A methionine near the end of a helix, the first of an adjacent pair, offers a flexible, sulfur-containing side chain at this site on sulfur reduction protein DsrE from Sulfolobales. The binder facing it is a nanobody.

Target sequence: MAKFLLVVKSQDQLNVNTAVNVAQGLKMMGAEDVKMVFLGPGITALNKKNDISQILSKASENLRKMSIKVYACEMAMKNYNVNRDDLIFFDEISRGADVIVKFANEGYTILTF

Starting nanobody: EVQLVESGGGVVQPGGSLRLSCAASGFTLSSYWTAWYRQAAGIERELIASIAMTGPLTYVDSVKGRFTISRDNSENTMYLQMNSLRAEDTGLYYCARFANDPSNKNYWGQGTLVTVSS

This is the structural model for those sequences.
Amino acid sequence: MAKFLLVVKSQDQLNVNTAVNVAQGLKMMGAEDVKMVFLGPGITALNKKNDISQILSKASENLRKMSIKVYACEMAMKNYNVNRDDLIFFDEISRGADVIVKFANEGYTILTF
Amino acid sequence: EVQLVESGGGVVQPGGSLRLSCAASGFTLSSYWTAWYRQAAGIERELIASIAMTGPLTYVDSVKGRFTISRDNSENTMYLQMNSLRAEDTGLYYCARFANDPSNKNYWGQGTLVTVSS
Repeated sequence: MAKFLLVVKSQDQLNVNTAVNVAQGLKMMGAEDVKMVFLGPGITALNKKNDISQILSKASENLRKMSIKVYACEMAMKNYNVNRDDLIFFDEISRGADVIVKFANEGYTILTF
Repeated sequence: EVQLVESGGGVVQPGGSLRLSCAASGFTLSSYWTAWYRQAAGIERELIASIAMTGPLTYVDSVKGRFTISRDNSENTMYLQMNSLRAEDTGLYYCARFANDPSNKNYWGQGTLVTVSS
């Protein structure tokens, strides 16, 4: 069964909302696993100081209950002045490139938003 | 009214088997992503097995090869066959139906207790 890593690299409200909806939809339609990584400007969607984070905040219970793991990119946090305490939720803080390579090597299909 | 009712829990020895049932009413199981969850004491509910709307089954690694999820559409009932039970399988088992659009909501059963002990 297909596995997906969704790379959220945009702070645009439509792209972030689409990423969250696609993640849940892929799981519901039979994906074996779905993961999300927030990097570049996309880290803003996890920052509680920014209103766009309401999208992820509202979805967080479903994402966690469906076992859709969320990764926050360490370098993006530095570049966008997002501290660990500012993140509304996450499962792991990692280097975005390491996450992408790891799951590409495990056969994940990469989608970007 | 949407309802999910679990049954089949009990006390069993390590290595034993149990079959759990989740009887659904007020909706059609096959129209939704549905799943079994397990809650051990002091831990959040964890997803252990699911049936996608399109049919594919998914298991967490710790139960693969031991547990089988299935659905009987004529009885609108989902099952969890649990074989080779271990002490760490002890917990409260819930079935759930997740919302498939923004206008509906998630539903949970009351849970059925499974105790694996010598």

Numbering runs sequentially along each chain and follows no antibody scheme. All structures and binding outcomes here are computed predictions rather than measurements.

That methionine is target M28. At the start, binder W33 lies against it and target M66, while the binder's CDR2 loop meets target M28, M29, G30 and M1. CDR3 and the framework residues Y37 and W108 cover the helical patch formed by target N62, K65 and M66. Every substitution is in the binder, and each mutant is compared with the reference, the best design so far.

## Mutant 1: position 33

Problem: W33F shrinks an aromatic side chain in CDR1. What does the smaller ring do?

Solution: The modelled interface deteriorates. Tryptophan rests against target M28 and M66, whereas the phenylalanine mutant cannot be placed reliably. Methionines pair well with aromatic faces, and the broader ring may be better at spanning them.

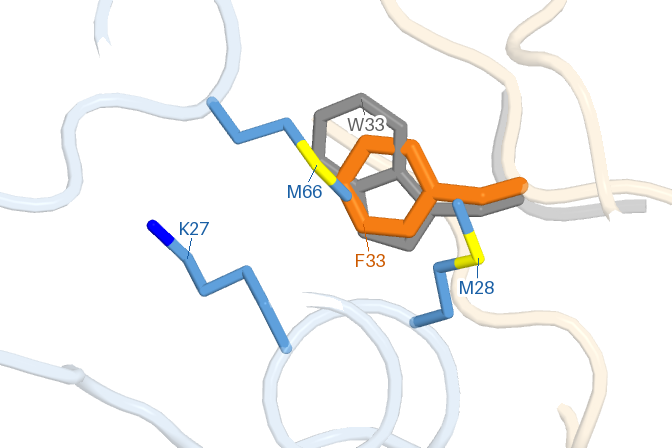
W33F near target K27, M28 and M66, with the old side chain gray, the new one orange and target residues blue. Here and below, any dashes link polar atoms that lie close in one sampled model; the text goes by what most predictions agree on, which may be fewer bonds.

## Mutant 2: position 100

Problem: What follows when N100S shortens a polar side chain in CDR3?

Solution: The mutant comes out far behind in the prediction. Binder N100 only grazes target M28, yet with serine no dependable complex emerges. So faint a contact does not explain so large a loss.

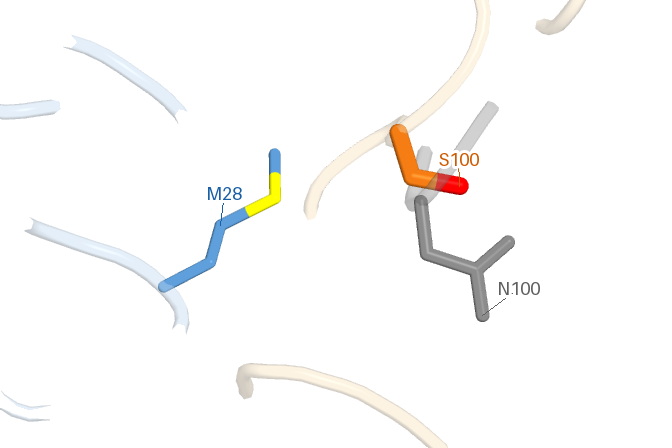
N100S beside target M28, with the mutant laid onto the reference pose.

## Mutant 3: position 53

Problem: M53Y puts an aromatic ring into CDR2. How does the interface respond?

Solution: It deteriorates sharply in the model. Binder M53 leans on target M29 and shares a backbone-to-backbone hydrogen bond with target M28. With tyrosine, the nanobody's placement becomes uncertain, perhaps because a bulky, rigid ring fits poorly where the backbones approach so closely.

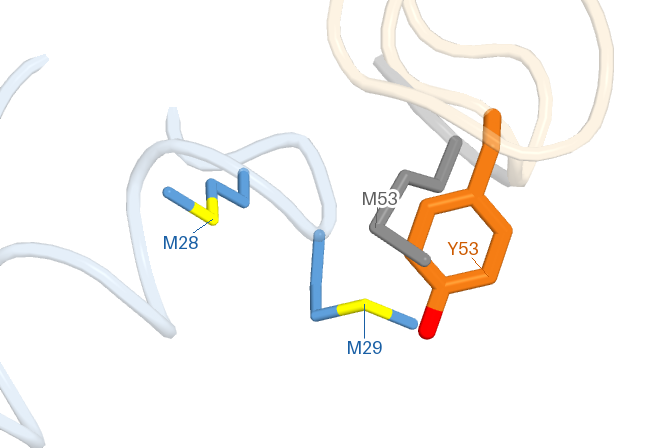
M53Y overlaid on the reference pose, next to target M28 and M29.

## Mutant 4: position 56

Problem: P56I exchanges a CDR2 proline for a branched hydrophobic residue. Which does the prediction prefer?

Solution: Isoleucine comes out ahead. Like proline, it touches target M1 and G30, and binder A52 now also settles against target M29. Releasing proline's backbone constraint may let the loop sit more snugly. P56I is carried forward into the new reference.

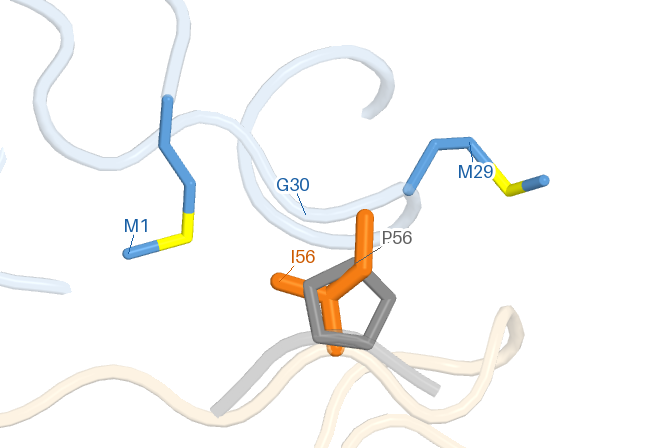
P56I with target M1, M29 and G30.

## Mutant 5: positions 57 and 98

Problem: L57V trims a CDR2 side chain, and F98Y adds a hydroxyl in CDR3. How does the pair fare?

Solution: The modelled interface deteriorates greatly. In the reference, binder L57 just brushes target M1, while F98 nestles against target N62, K65 and M66. The mutant has no trustworthy placement. Burying a hydroxyl could be costly, but the effects of the two substitutions cannot be separated.

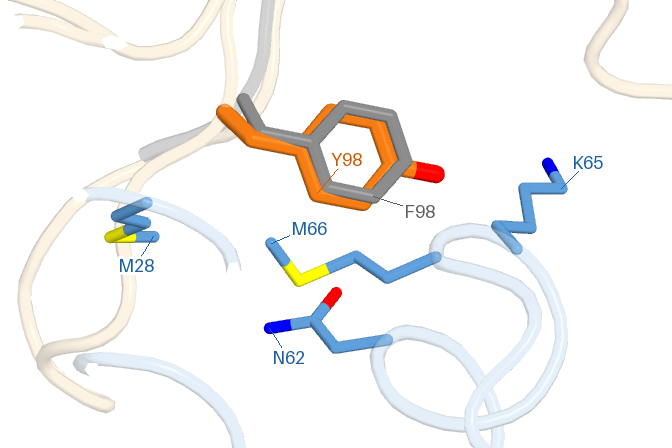
F98Y among target M28, N62, K65 and M66.

## Mutant 6: position 98

Problem: What happens when F98K replaces the CDR3 ring with a flexible, charged chain?

Solution: The prediction puts this mutant far behind. Phenylalanine's packing against target N62, K65 and M66 gives way to an unresolved arrangement. Lysine lacks a flat hydrophobic face, and its positive charge may be unwelcome beside target K65.

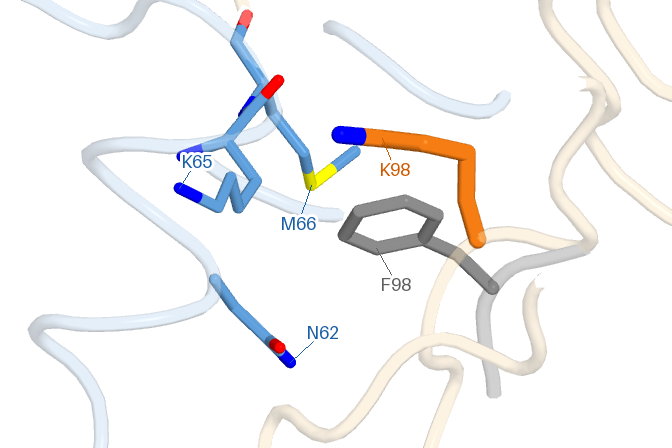
F98K laid onto the reference pose, facing target N62, K65 and M66.

## Mutant 7: position 33

Problem: How does W33F in CDR1 behave now that the reference carries P56I?

Solution: It again comes out behind in the prediction. This time the ring can be located: it touches target K27 and M28 but no longer reaches target M66. Binder F98 also loses its packing against target N62. This supports the idea that tryptophan's breadth bridges the methionines.

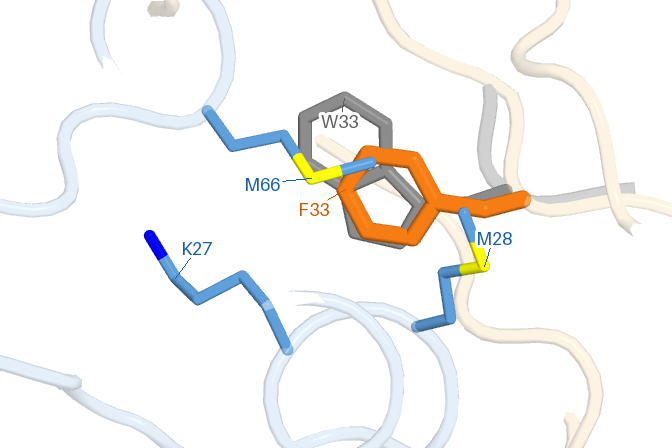
W33F alongside target K27, M28 and M66.

## Mutant 8: position 98

Problem: F98H keeps a ring in CDR3 but makes it smaller and more polar. What is the result?

Solution: The modelled interface deteriorates. Histidine stays against target N62 and M66 but gives up target K65, which binder N106 now touches. The smaller ring seems to reproduce only part of phenylalanine's fit.

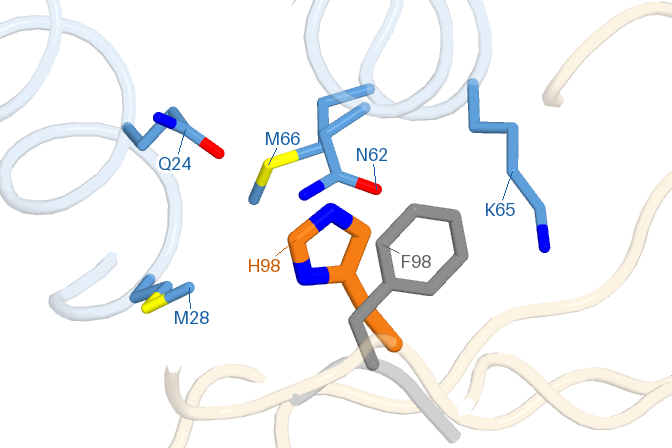
F98H surrounded by target Q24, M28, N62, K65 and M66.

## Mutant 9: position 98

Problem: F98L keeps this CDR3 position hydrophobic without a ring. Where does it rank?

Solution: It lands far behind the reference in the prediction. Where phenylalanine covers target N62, K65 and M66, leucine yields no convincing complex. Hydrophobicity alone is apparently insufficient, and shape probably matters too.

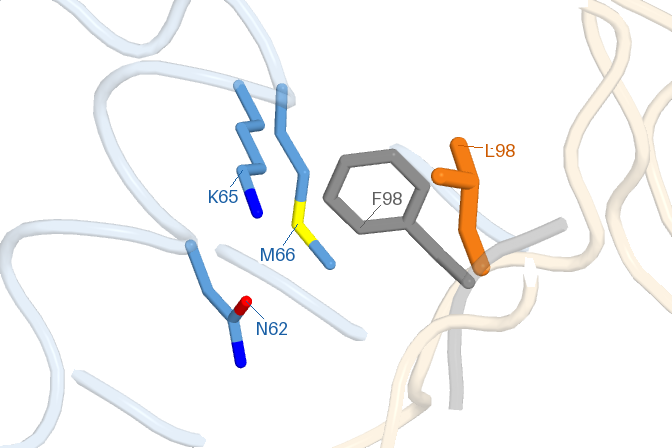
F98L opposite target N62, K65 and M66.

## Mutant 10: position 52

Problem: A52P introduces a proline into CDR2. What does a stiffer backbone do here?

Solution: The modelled interface deteriorates severely. Binder A52 sits against target M29 in the reference, but the proline mutant finds no settled position. Proline may distort the adjoining backbone, which hydrogen-bonds to target M28.

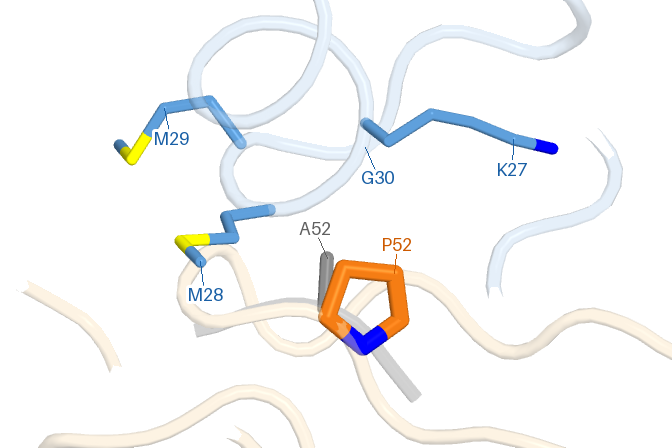
A52P near target K27, M28, M29 and G30.

## Mutant 11: positions 56 and 57

Problem: I56T makes one CDR2 residue polar, and L57G removes its neighbour's side chain. What is their joint effect?

Solution: The mutant comes out behind in the prediction. Threonine keeps isoleucine's contact with target M1 but loses target G30, and glycine lacks leucine's light touch on target M1. Binder T54 also loses its hydrogen bond to the backbone of target M29. The loop may loosen through either substitution or both.

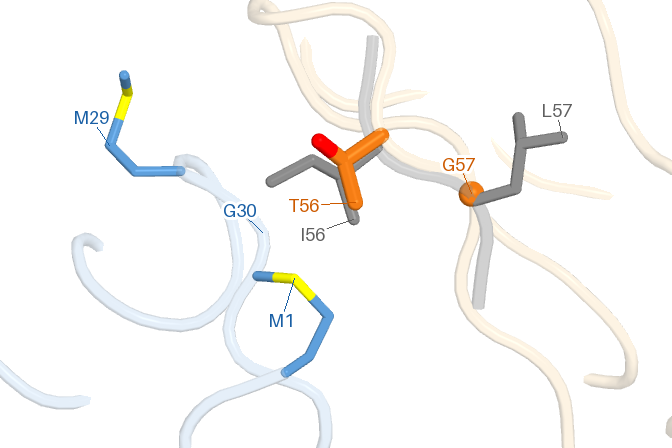
I56T and L57G with target M1, M29 and G30.

## Mutant 12: positions 98 and 106

Problem: F98R and N106D bring opposite charges into CDR3. Which way does the interface move?

Solution: It deteriorates greatly in the model. The reference has F98 against target N62, K65 and M66, and N106 hydrogen-bonded to target N62, while the mutant cannot be positioned with confidence. The result echoes F98K, although the aspartate may contribute as well.

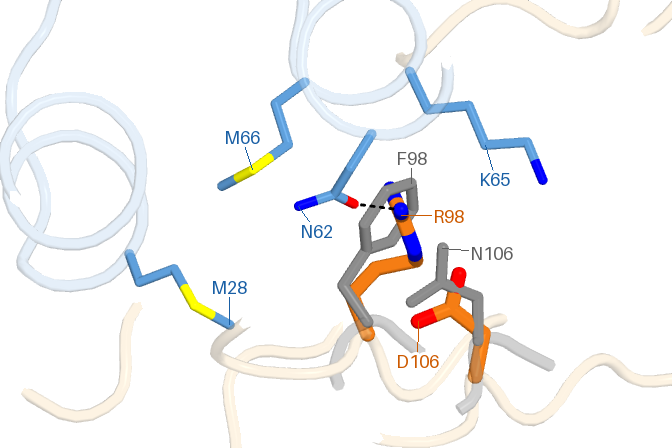
F98R and N106D near target M28, N62, K65 and M66.

## Mutant 13: position 106

Problem: N106S trades an amide for a hydroxyl in CDR3. How do they compare?

Solution: Serine comes out behind in the prediction. Asparagine's hydrogen bond to target N62 disappears, leaving only a glancing contact with target K65. Serine can form hydrogen bonds too, but is probably too short to make this one.

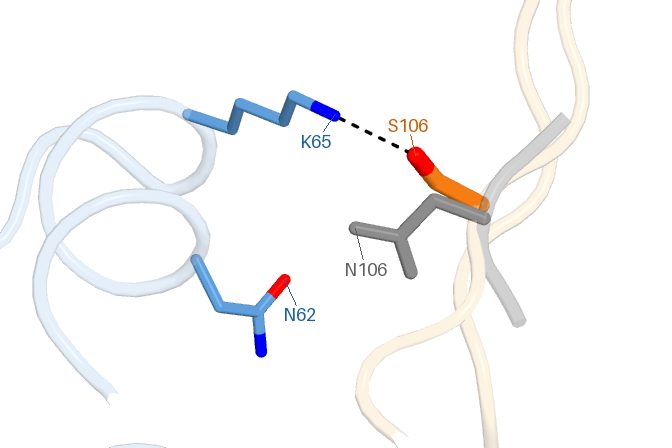
N106S beside target N62 and K65.

## Mutant 14: positions 98 and 100

Problem: F98S makes one CDR3 position small and polar, while N100I makes another hydrophobic. What is the balance?

Solution: The modelled interface deteriorates. Binder S98 merely skims target M28 and N62, and I100 loses asparagine's faint contact with target M28. Binder N106 shifts its hydrogen bond from target N62 to target E61 and rests against it, while binder R97 gains a backbone hydrogen bond to target K65. This rearrangement may partly offset the lost ring, which would explain a milder setback than with F98L.

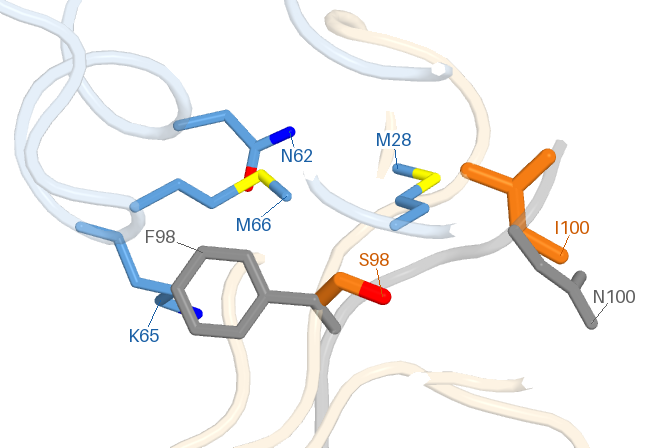
F98S and N100I with target M28, N62, K65 and M66.

## Mutant 15: position 54

Problem: T54Y moves a CDR2 hydroxyl to the tip of a ring. What comes of the longer reach?

Solution: The mutant falls far behind in the prediction. Tyrosine still lies against target M29, but threonine's hydrogen bond to that residue's backbone is gone, as is a salt bridge between binder K64 and target E32. The hydroxyl probably needs to sit close to the loop to meet its partner.

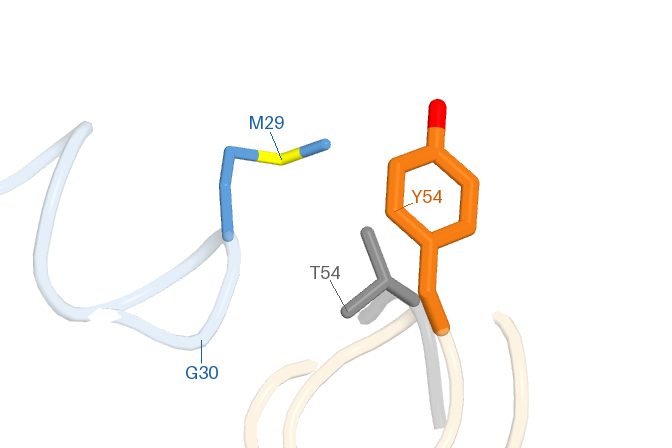
T54Y next to target M29 and G30.

## Mutant 16: position 53

Problem: M53I swaps a flexible CDR2 side chain for a branched one. How does it fare?

Solution: The modelled interface improves. Isoleucine preserves both the backbone hydrogen bond with target M28 and the packing against target M29. The salt bridge from binder K64 to target E32 is lost, so it appears dispensable. The contacts do not explain the gain, though a compact, less mobile side chain may steady the loop. M53I joins P56I in the reference.

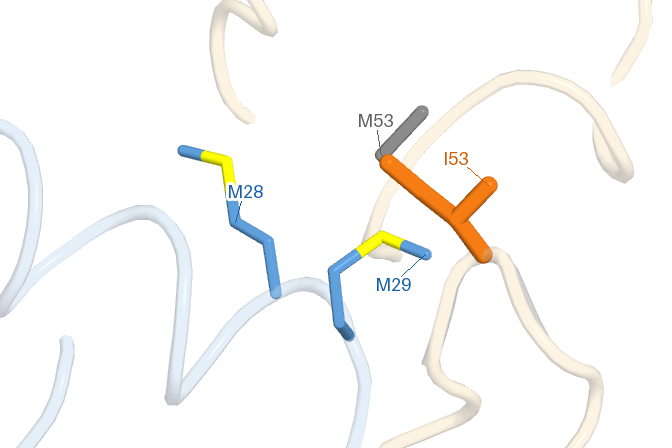
M53I beside target M28 and M29.

## Mutant 17: positions 58 and 99

Problem: T58N places an amide in CDR2, and A99T enlarges a CDR3 residue. What do they do together?

Solution: They come out ahead in the prediction, and both are kept. Binder T58 only brushes target M1, G30, A31 and E32, whereas N58 hydrogen-bonds to the backbone of target G30. Binder position 99 exchanges a slight touch on target M28 for a backbone hydrogen bond to target N62, and binder N100 now rests against target Q24 and M28. Both loops seem better seated, but neither substitution can be credited alone.

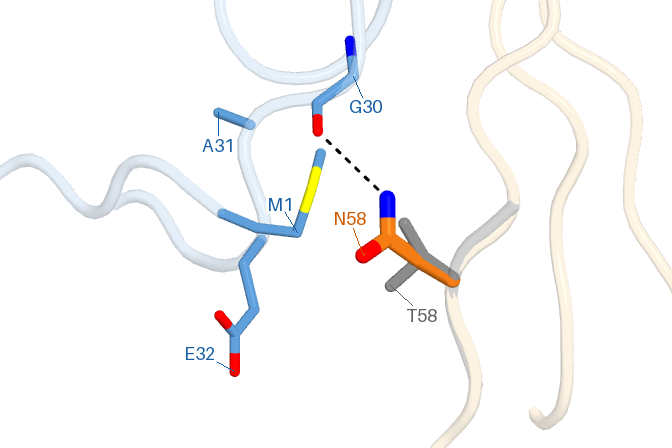
T58N with target M1, G30, A31 and E32.

## The resulting design

The best design overall is mutant 17, which carries M53I, P56I, T58N and A99T. It comes out far ahead of the start in the prediction, and its interface is modelled with confidence.

Final nanobody: EVQLVESGGGVVQPGGSLRLSCAASGFTLSSYWTAWYRQAAGIERELIASIAITGILNYVDSVKGRFTISRDNSENTMYLQMNSLRAEDTGLYYCARFTNDPSNKNYWGQGTLVTVSS

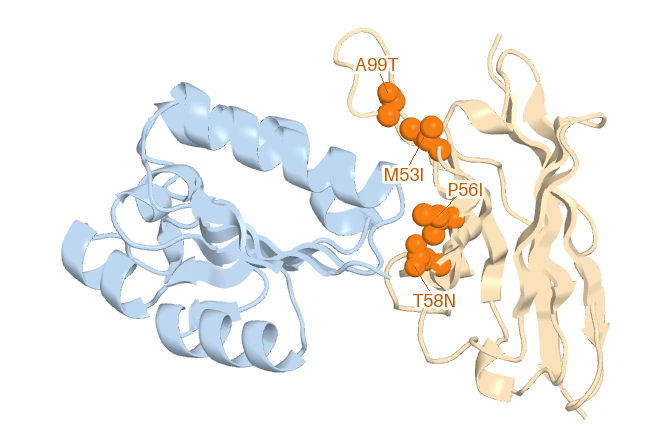
The whole final complex, with the target pale blue, the binder pale orange and the side chains that differ from the start as orange spheres.

## What this target wants

The predictions favor a binder that surrounds target M28, M29 and M66 with well-fitting hydrophobic groups and hydrogen-bonds to the target backbone from M28 to G30. In CDR2, that means a small alanine at 52, isoleucines at 53 and 56, and threonine's short hydroxyl-bearing side chain at 54. Binder N58 is favored in combination with T99 in CDR3.

Elsewhere on the binder, the preferred residues are a broad tryptophan at 33 to span target M28 and M66, phenylalanine at 98 against target N62, K65 and M66, and asparagines at 100 and 106, the latter reaching target N62. Framework Y37 and W108 meet target K65, and framework L47 meets target M66, though no mutant tests them.

The predictions argue against proline at binder position 52, tyrosine at 53 or 54, a smaller ring at 33, serine at 100 or 106, and replacing the phenylalanine at 98, even with a hydrophobic residue such as leucine.